A nanobody against a DUF4398 domain

The surface covered by this nanobody is a helical patch on a DUF4398 domain-containing protein from Myxococcota. It presents tyrosine and histidine rings and a proline, with glutamates among them. No binding has been measured here: every structure is computed, and every outcome is inferred from those structures.

The target sequence, which may be one domain of the protein: MAAAQPHPQPHPRSRTRLPRWLAVLLWTLFAGCGPTIYTVHVLPASRVVEQAEEAGAAEHAPYEYHYAAEHLKKAREEAAEASYQDAIRHAGVAEEYGVKARDLARRRLREMGR

The starting nanobody: QVQLVESGGGSVQAGGSLRLSCAASGNTSSLLAMGWFRQGPGKEREGVASILIEFDVTYYTDSVKGRFTISQDNAKNTIYLQMNSLKPEDTAMYFCAGNSQPIGLPLDPSNYDYWGRGTQVTVSS

Co-folded model of the target and the binder:
């Protein structure tokens, strides 16, 4: 059996222990999939709220439009504070109501012959 | 379920003021919008003022702008309507209404799910 390995075994400490601040940093980086996930959610929310505004939703669907716009604003505020779970939630609401606002405003424009 | 109870109605001479209150109870966390509506004799119910609770965004019908103010106290689950410079045309039954989905036009009564019993406001000339 010649596990006659003439060198010292690779020392078992090759896996460094994470100091508490690195564990916190890795936790924030692992929760820091939040900036990427936030971006994936905020971009469509921003786009649809802009589309709703362009369709005249402030006049034709004011509840949905303002609700969407305020949630989008809150999403950006939360992201600026690194509160990405809350920011993603607000972006989701903003997108949902932005779509409703846009579609209602476009429907009302068609009904008005525009 | 949400229950809405209005108070503060009464009789006042033209030019006077009244303050209406609407206290919400029950599952009040589901309320996203609240408002005041009124119905005069032989008329359809019309929107007066409404508010998006979370963001304090307000809406008013043109005939009350500058005279009426909607406000809220979230700690008490209560909205208010301060009515100044009252006119005989403001005579109506005033209703509090609530909505769990801010959909449609904010002063359209068909968009509100919960209604109070109303409080009478009478403005004499």
């Amino acid at each position: 059996m010649a596990a006659a390995q003439p060198h010292p075994q690779p020392h078992p400490r090759s896996r460094t222990r994470l100091p508490r601040w690195l564990a916190v940093l890795l936790w924030t980086l692992f929760a820091g999939c939040g900036p990427t996930i936030y971006t994936v959610h905020v971009l469509p929310a921003s786009r649809v709220v802009e589309q709703a505004e362009e369709a005249g939703a402030a006049e034709h669907a004011p509840y949905e439009y303002h609700y969407a716009a305020e949630h989008l604003k809150k999403a950006r505020e939360e992201a600026a504070e690194a509160s990405y779970q809350d920011a993603i939630r607000h972006a989701g609401v903003a997108e949902e109501y932005g779509v409703k606002a846009r579609d209602l405003a476009r429907r009302r424009l068609r009904e008005m012959g525009r | 379920q949400v229950q809405l109870v209005e108070s503060g109605g009464g009789s006042v001479q033209a030019g006077g003021s009244l303050r209406l209150s609407c206290a919400a109870s029950g599952n009040t966390s589901s309320l996203l919008a609240m408002g005041w509506f009124r119905q005069g004799p032989g008329k359809e119910r019309e929107g007066v003022a409404s508010i998006l609770i979370e963001f304090d965004v307000t809406y008013y019908t043109d005939s009350v702008k500058g005279r009426f103010t909607i406000s809220q106290d979230n700690a008490k689950n209560t909205i208010y309507l301060q009515m100044n410079s009252l006119k005989p045309e403001d005579t109506a039954m005033y209703f509090c209404a609530g909505n769990s989905q801010p959909i449609g036009l904010p002063l359209d009564p068909s968009n509100y799910d919960y209604w109070g019993r109303g409080t009478q406001v009478t403005v004499s000339s």

Numbering runs sequentially along each chain, not by an antibody scheme. At the outset, target Y63 packs against residues from all three binding loops, including L32 in CDR1, L52 in CDR2, and P102 and P106 in CDR3. Binder F55 lies on target Y67, E70 and H71, and L105 on target H60 and P62. Each step makes swaps in the nanobody and is compared with the parent sequence, the best design up to that point.

The first step, Q101R in CDR3, gives a better predicted binder. The glutamine has no steady contact with the target, while the arginine grazes target Y97, and binder L52 gains packing on target Y67. Arginine's longer reach may matter, though so light a touch is a thin explanation. R101 is carried forward.

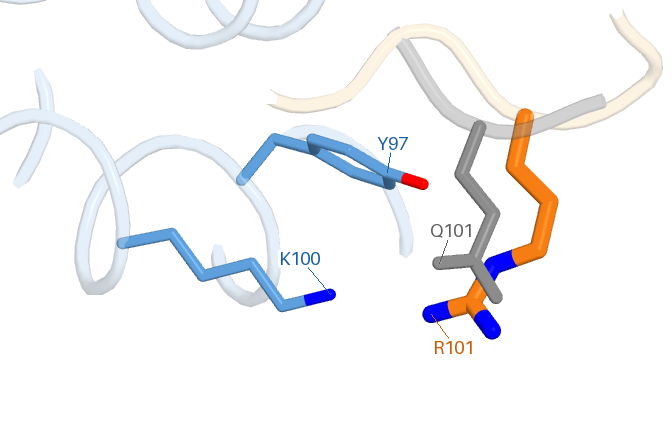
Q101R near target Y97 and K100, with the old side chain gray, the new one orange and target residues blue, as in all the close-ups. Dashes in these pictures mark polar contacts in a single prediction; a bond that most other predictions lack is treated as absent in the text.

I103V, also in CDR3, scores above the parent sequence. Isoleucine brushes target Y63, E64 and Y97; valine, one carbon smaller, brushes only Y63 and E64. Binder Y112 regains the packing on target Y63 that it had at the outset, so the smaller side chain may let its neighbours settle. The valine stays.

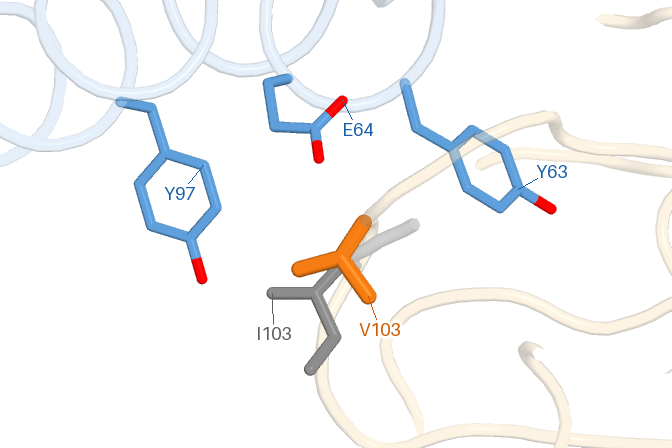
I103V with target Y63, E64 and Y97.

With L105I, the nanobody is far less likely to bind, by the model. Leucine packs against target P62, whereas the variant finds no reliable placement on the target. Isoleucine is just as hydrophobic but branches closer to the backbone, which suggests that shape matters here. Leucine is retained.

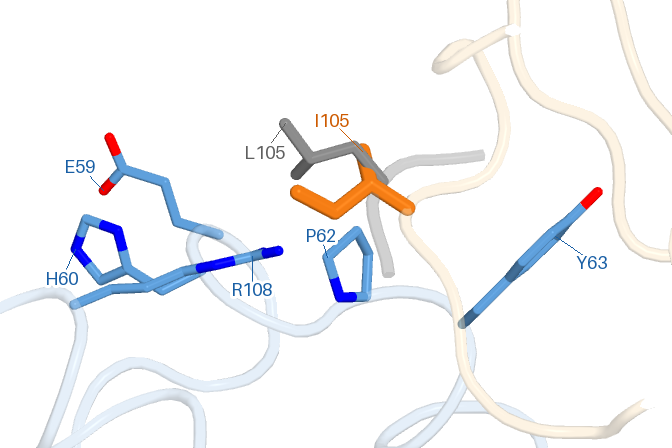
L105I laid onto the earlier design's pose, with target E59, H60, P62, Y63 and R108.

The neighbouring swap P106M is predicted to stabilize the complex. Proline lies against target P62 and Y63; methionine keeps only P62, and the nanobody shifts position. Binder L32 and F55 now pack on target Y63, and L52 on target P62. In exchange, binder A33 leaves target Y63, F55 leaves H71, and V57 leaves E70. A flexible side chain and a freer backbone may allow a better seat around P62 and Y63. M106 joins the parent sequence.

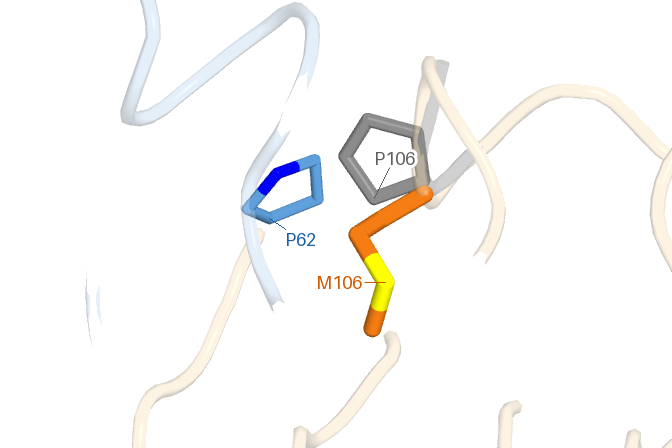
P106M with target P62, the old binder laid onto the new pose.

L52E, in CDR2, makes a much poorer predicted binder. Leucine nestles against target P62, Y63 and H66, and with glutamate the model cannot settle on a pose. Burying a carboxylate among these rings would probably cost it its water with little in return. The swap is dropped.

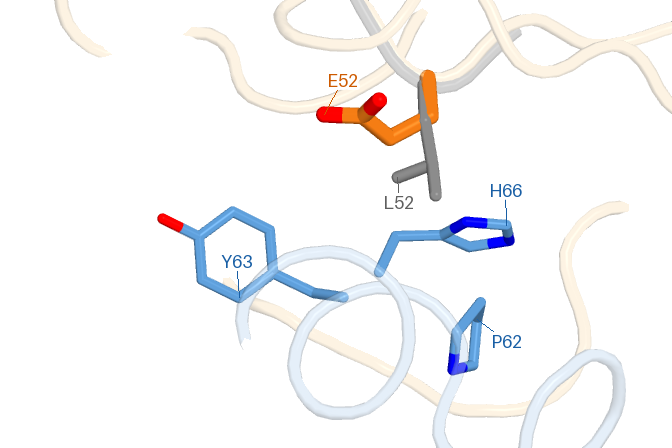
L52E laid onto the earlier design's pose, with target P62, Y63 and H66.

The next step pairs L32W with L105V and scores far below the parent sequence. Tryptophan packs on target Y63, as leucine does. At 105, where leucine now lies against target E59 and H60, the shorter valine reaches only E59. Extra bulk at one site or lost contact at the other could be responsible, and neither swap is kept.

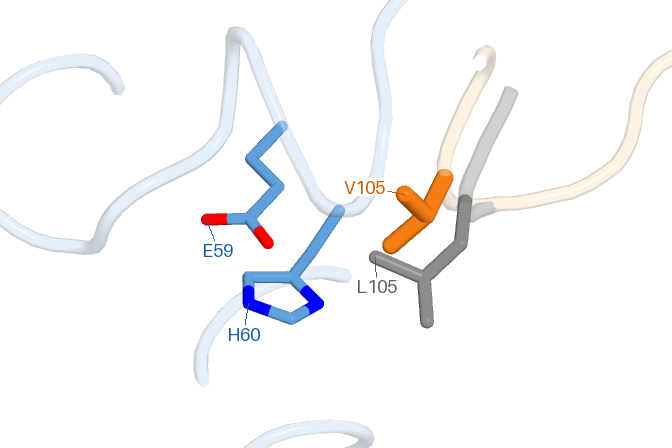
L105V with target E59 and H60.

P102L is expected to hurt considerably. Proline rests on target Y63, but leucine only skims target E64, while binder V103 moves in against Y63. Proline's compact ring probably both fits the tyrosine and holds CDR3 in shape, so it remains.

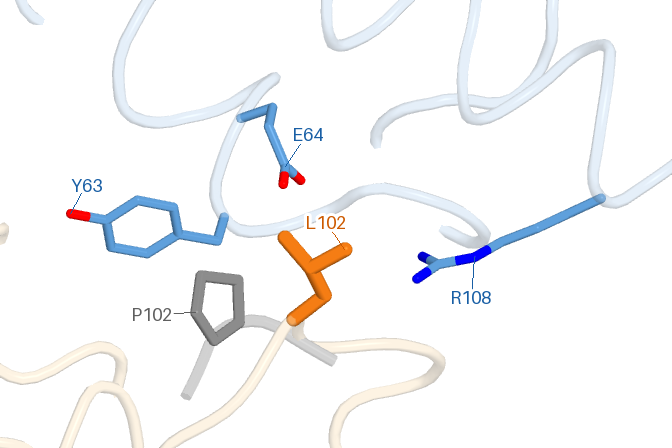
P102L with target Y63, E64 and R108.

Replacing the CDR3 glycine, G104D, is predicted to destabilize the complex. Glycine lightly touches target E59, H60, P62 and R108. Aspartate packs on H60 and R108 and forms a salt bridge with the latter, and binder L105 gains a backbone hydrogen bond to target E59. These additions do not explain the decline; perhaps the loop needs glycine's backbone freedom or small size. The parent sequence stands.

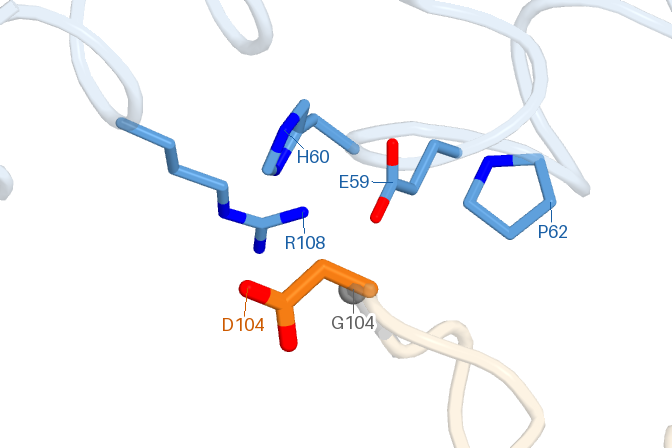
G104D with target E59, H60, P62 and R108.

L105H also gives a poorer predicted binder. Histidine packs on target E59 and hydrogen-bonds to it, but gives up leucine's contact with H60. An exposed hydrogen bond competes with water and may not repay the lost packing. Leucine stays.

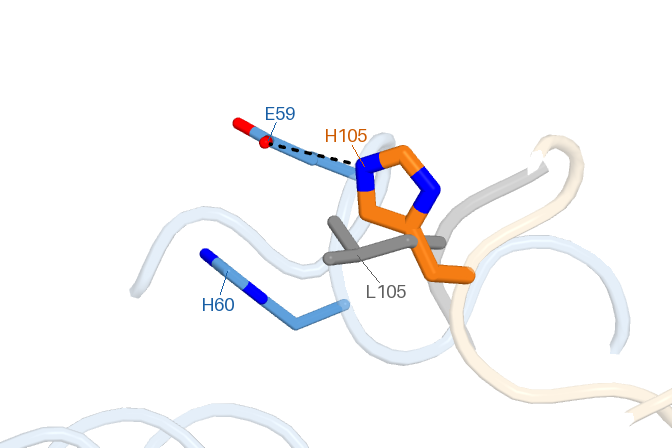
L105H with target E59 and H60.

In CDR1, L32Q leaves the nanobody much less likely to bind, by the model. Both side chains pack on target Y63, so the contacts alone do not explain the difference. A polar amide is plausibly a worse partner for the ring than a hydrocarbon, and the swap is discarded.

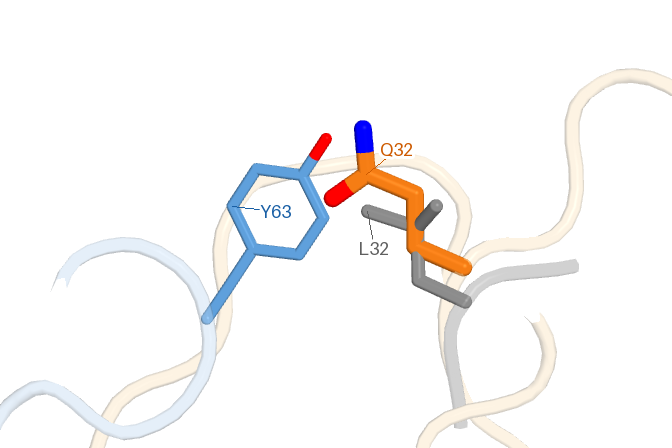
L32Q with target Y63.

P102I scores below the parent sequence. Isoleucine holds no steady contact where proline meets target Y63, and binder L32 loses its packing on that tyrosine too. As with leucine here, hydrophobicity seems no substitute for proline's geometry. P102 is retained.

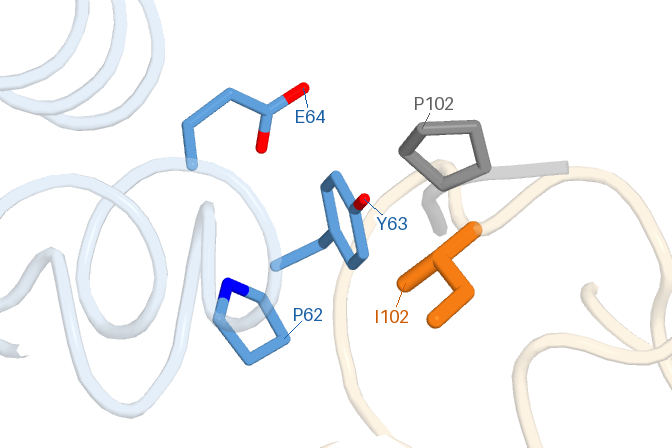
P102I with target P62, Y63 and E64.

Together, L32Q and L105M are predicted to destabilize the complex severely. Glutamine still meets target Y63, and methionine preserves leucine's contacts with target E59 and H60. Since L32Q alone causes a large decline, this step says little about methionine. Both swaps are set aside.

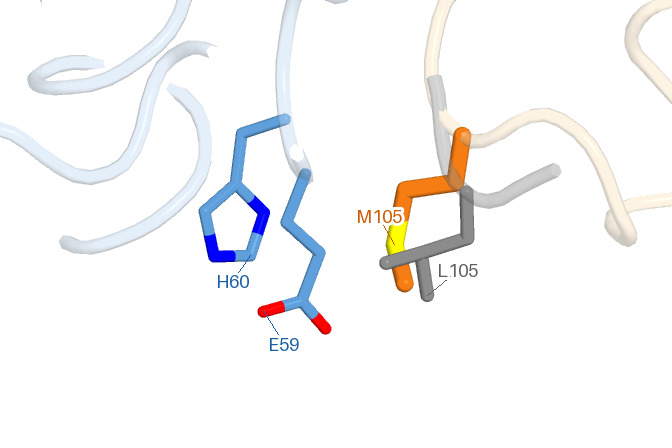
L105M with target E59 and H60.

Combining L52F with L105R produces a far poorer predicted binder. The leucines cover target P62, Y63 and H66 from position 52 and E59 and H60 from position 105, but the variant has no dependable pose. Phenylalanine may crowd its site, or arginine may suit its own badly despite the nearby glutamate; the effects cannot be separated. Both leucines remain.

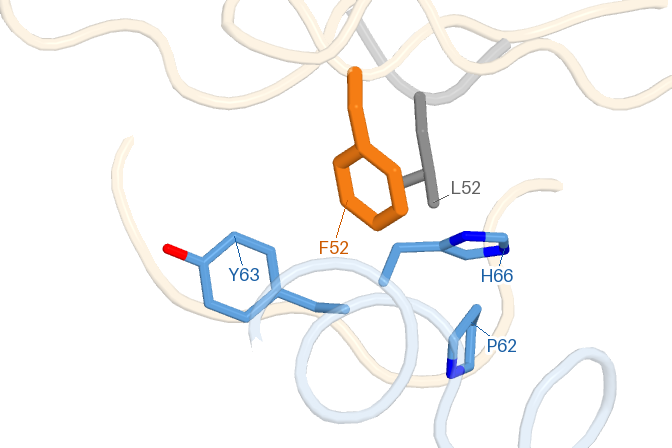
L52F laid onto the earlier design's pose, with target P62, Y63 and H66.

G104K is expected to hurt. Where glycine only grazes the surface, lysine packs against target R108, bringing like charges together. Repulsion may contribute, but aspartate also scores below glycine, so the likelier shared problem is having a side chain here at all. Glycine stays.

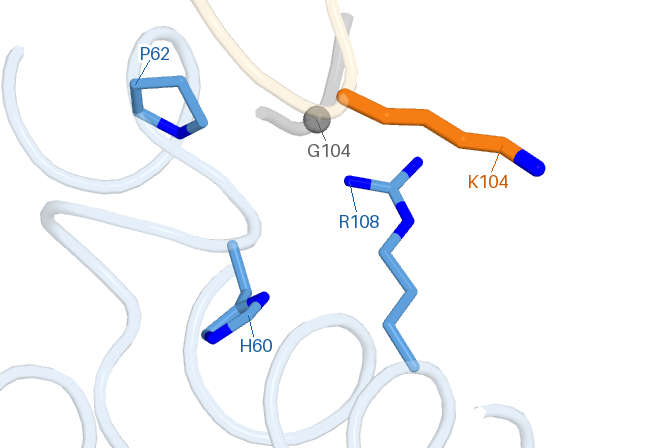
G104K with target H60, P62 and R108.

V103M leaves predicted binding about the same. Valine now brushes target P62 and R108, and the methionine variant forms a hydrogen bond from its backbone to R108. Side-chain identity may matter little here in this pose, and the parent sequence keeps valine.

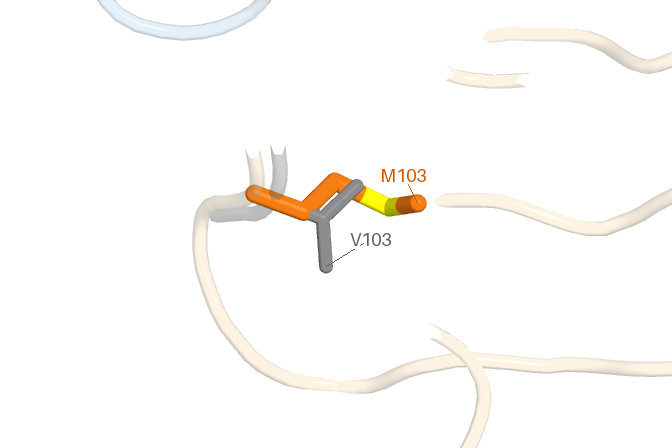
V103M, with no target residue close enough to be drawn.

L32I together with N99V is expected to help. Isoleucine packs on target Y63, as leucine does, and neither asparagine nor valine at 99 in CDR3 makes steady contact with the target. A snugger fit on the tyrosine or better internal support for the loop is possible, but the contacts do not show which swap deserves credit. Both are kept.

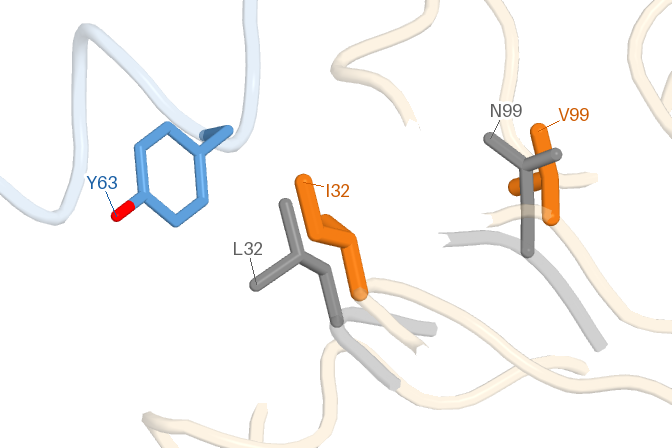
L32I and N99V with target Y63.

This design, carrying L32I, N99V, Q101R, I103V and P106M, is the best overall. It is a far better predicted binder than the starting nanobody, and its interface is modelled with confidence.

The final sequence: QVQLVESGGGSVQAGGSLRLSCAASGNTSSLIAMGWFRQGPGKEREGVASILIEFDVTYYTDSVKGRFTISQDNAKNTIYLQMNSLKPEDTAMYFCAGVSRPVGLMLDPSNYDYWGRGTQVTVSS

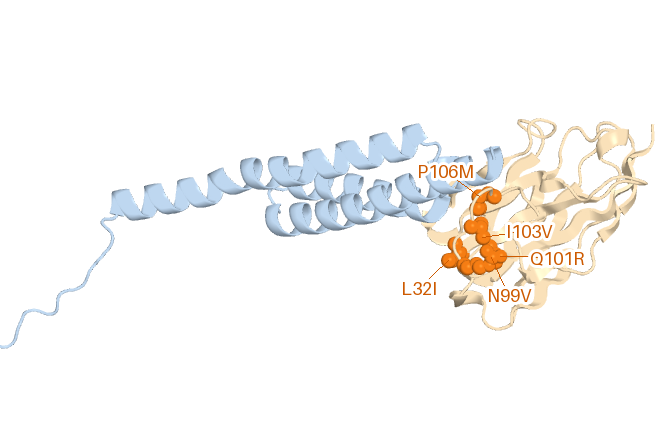
The whole final complex, with the target pale blue, the binder pale orange and the side chains that differ from the start as orange spheres.

The predictions favor a binder that closely surrounds target P62, Y63 and H66 with mostly nonpolar side chains. In the final model, binder I32, L52, F55 and P102 pack on target Y63, and binder E54 hydrogen-bonds to it. L52 and M106 cover target P62; L52, F55 and V57 cover H66; and F55 extends to Y67 and E70. On the other flank, binder L105 lies on target E59 and H60, and Y59 hydrogen-bonds to the backbone of target A58.

Among the side chains tried, the model prefers leucine or isoleucine at binder position 32, leucine at 52 and 105, and methionine at 106. It also favors arginine at 101, proline at 102, valine or methionine at 103, and glycine at 104. It disfavors glutamine at 32, glutamate at 52, aliphatic substitutes for P102, either charge at 104, and isoleucine or histidine at 105. On this surface, an added salt bridge or hydrogen bond does not by itself improve predicted binding, and preserving the packing and loop shape appears to matter more.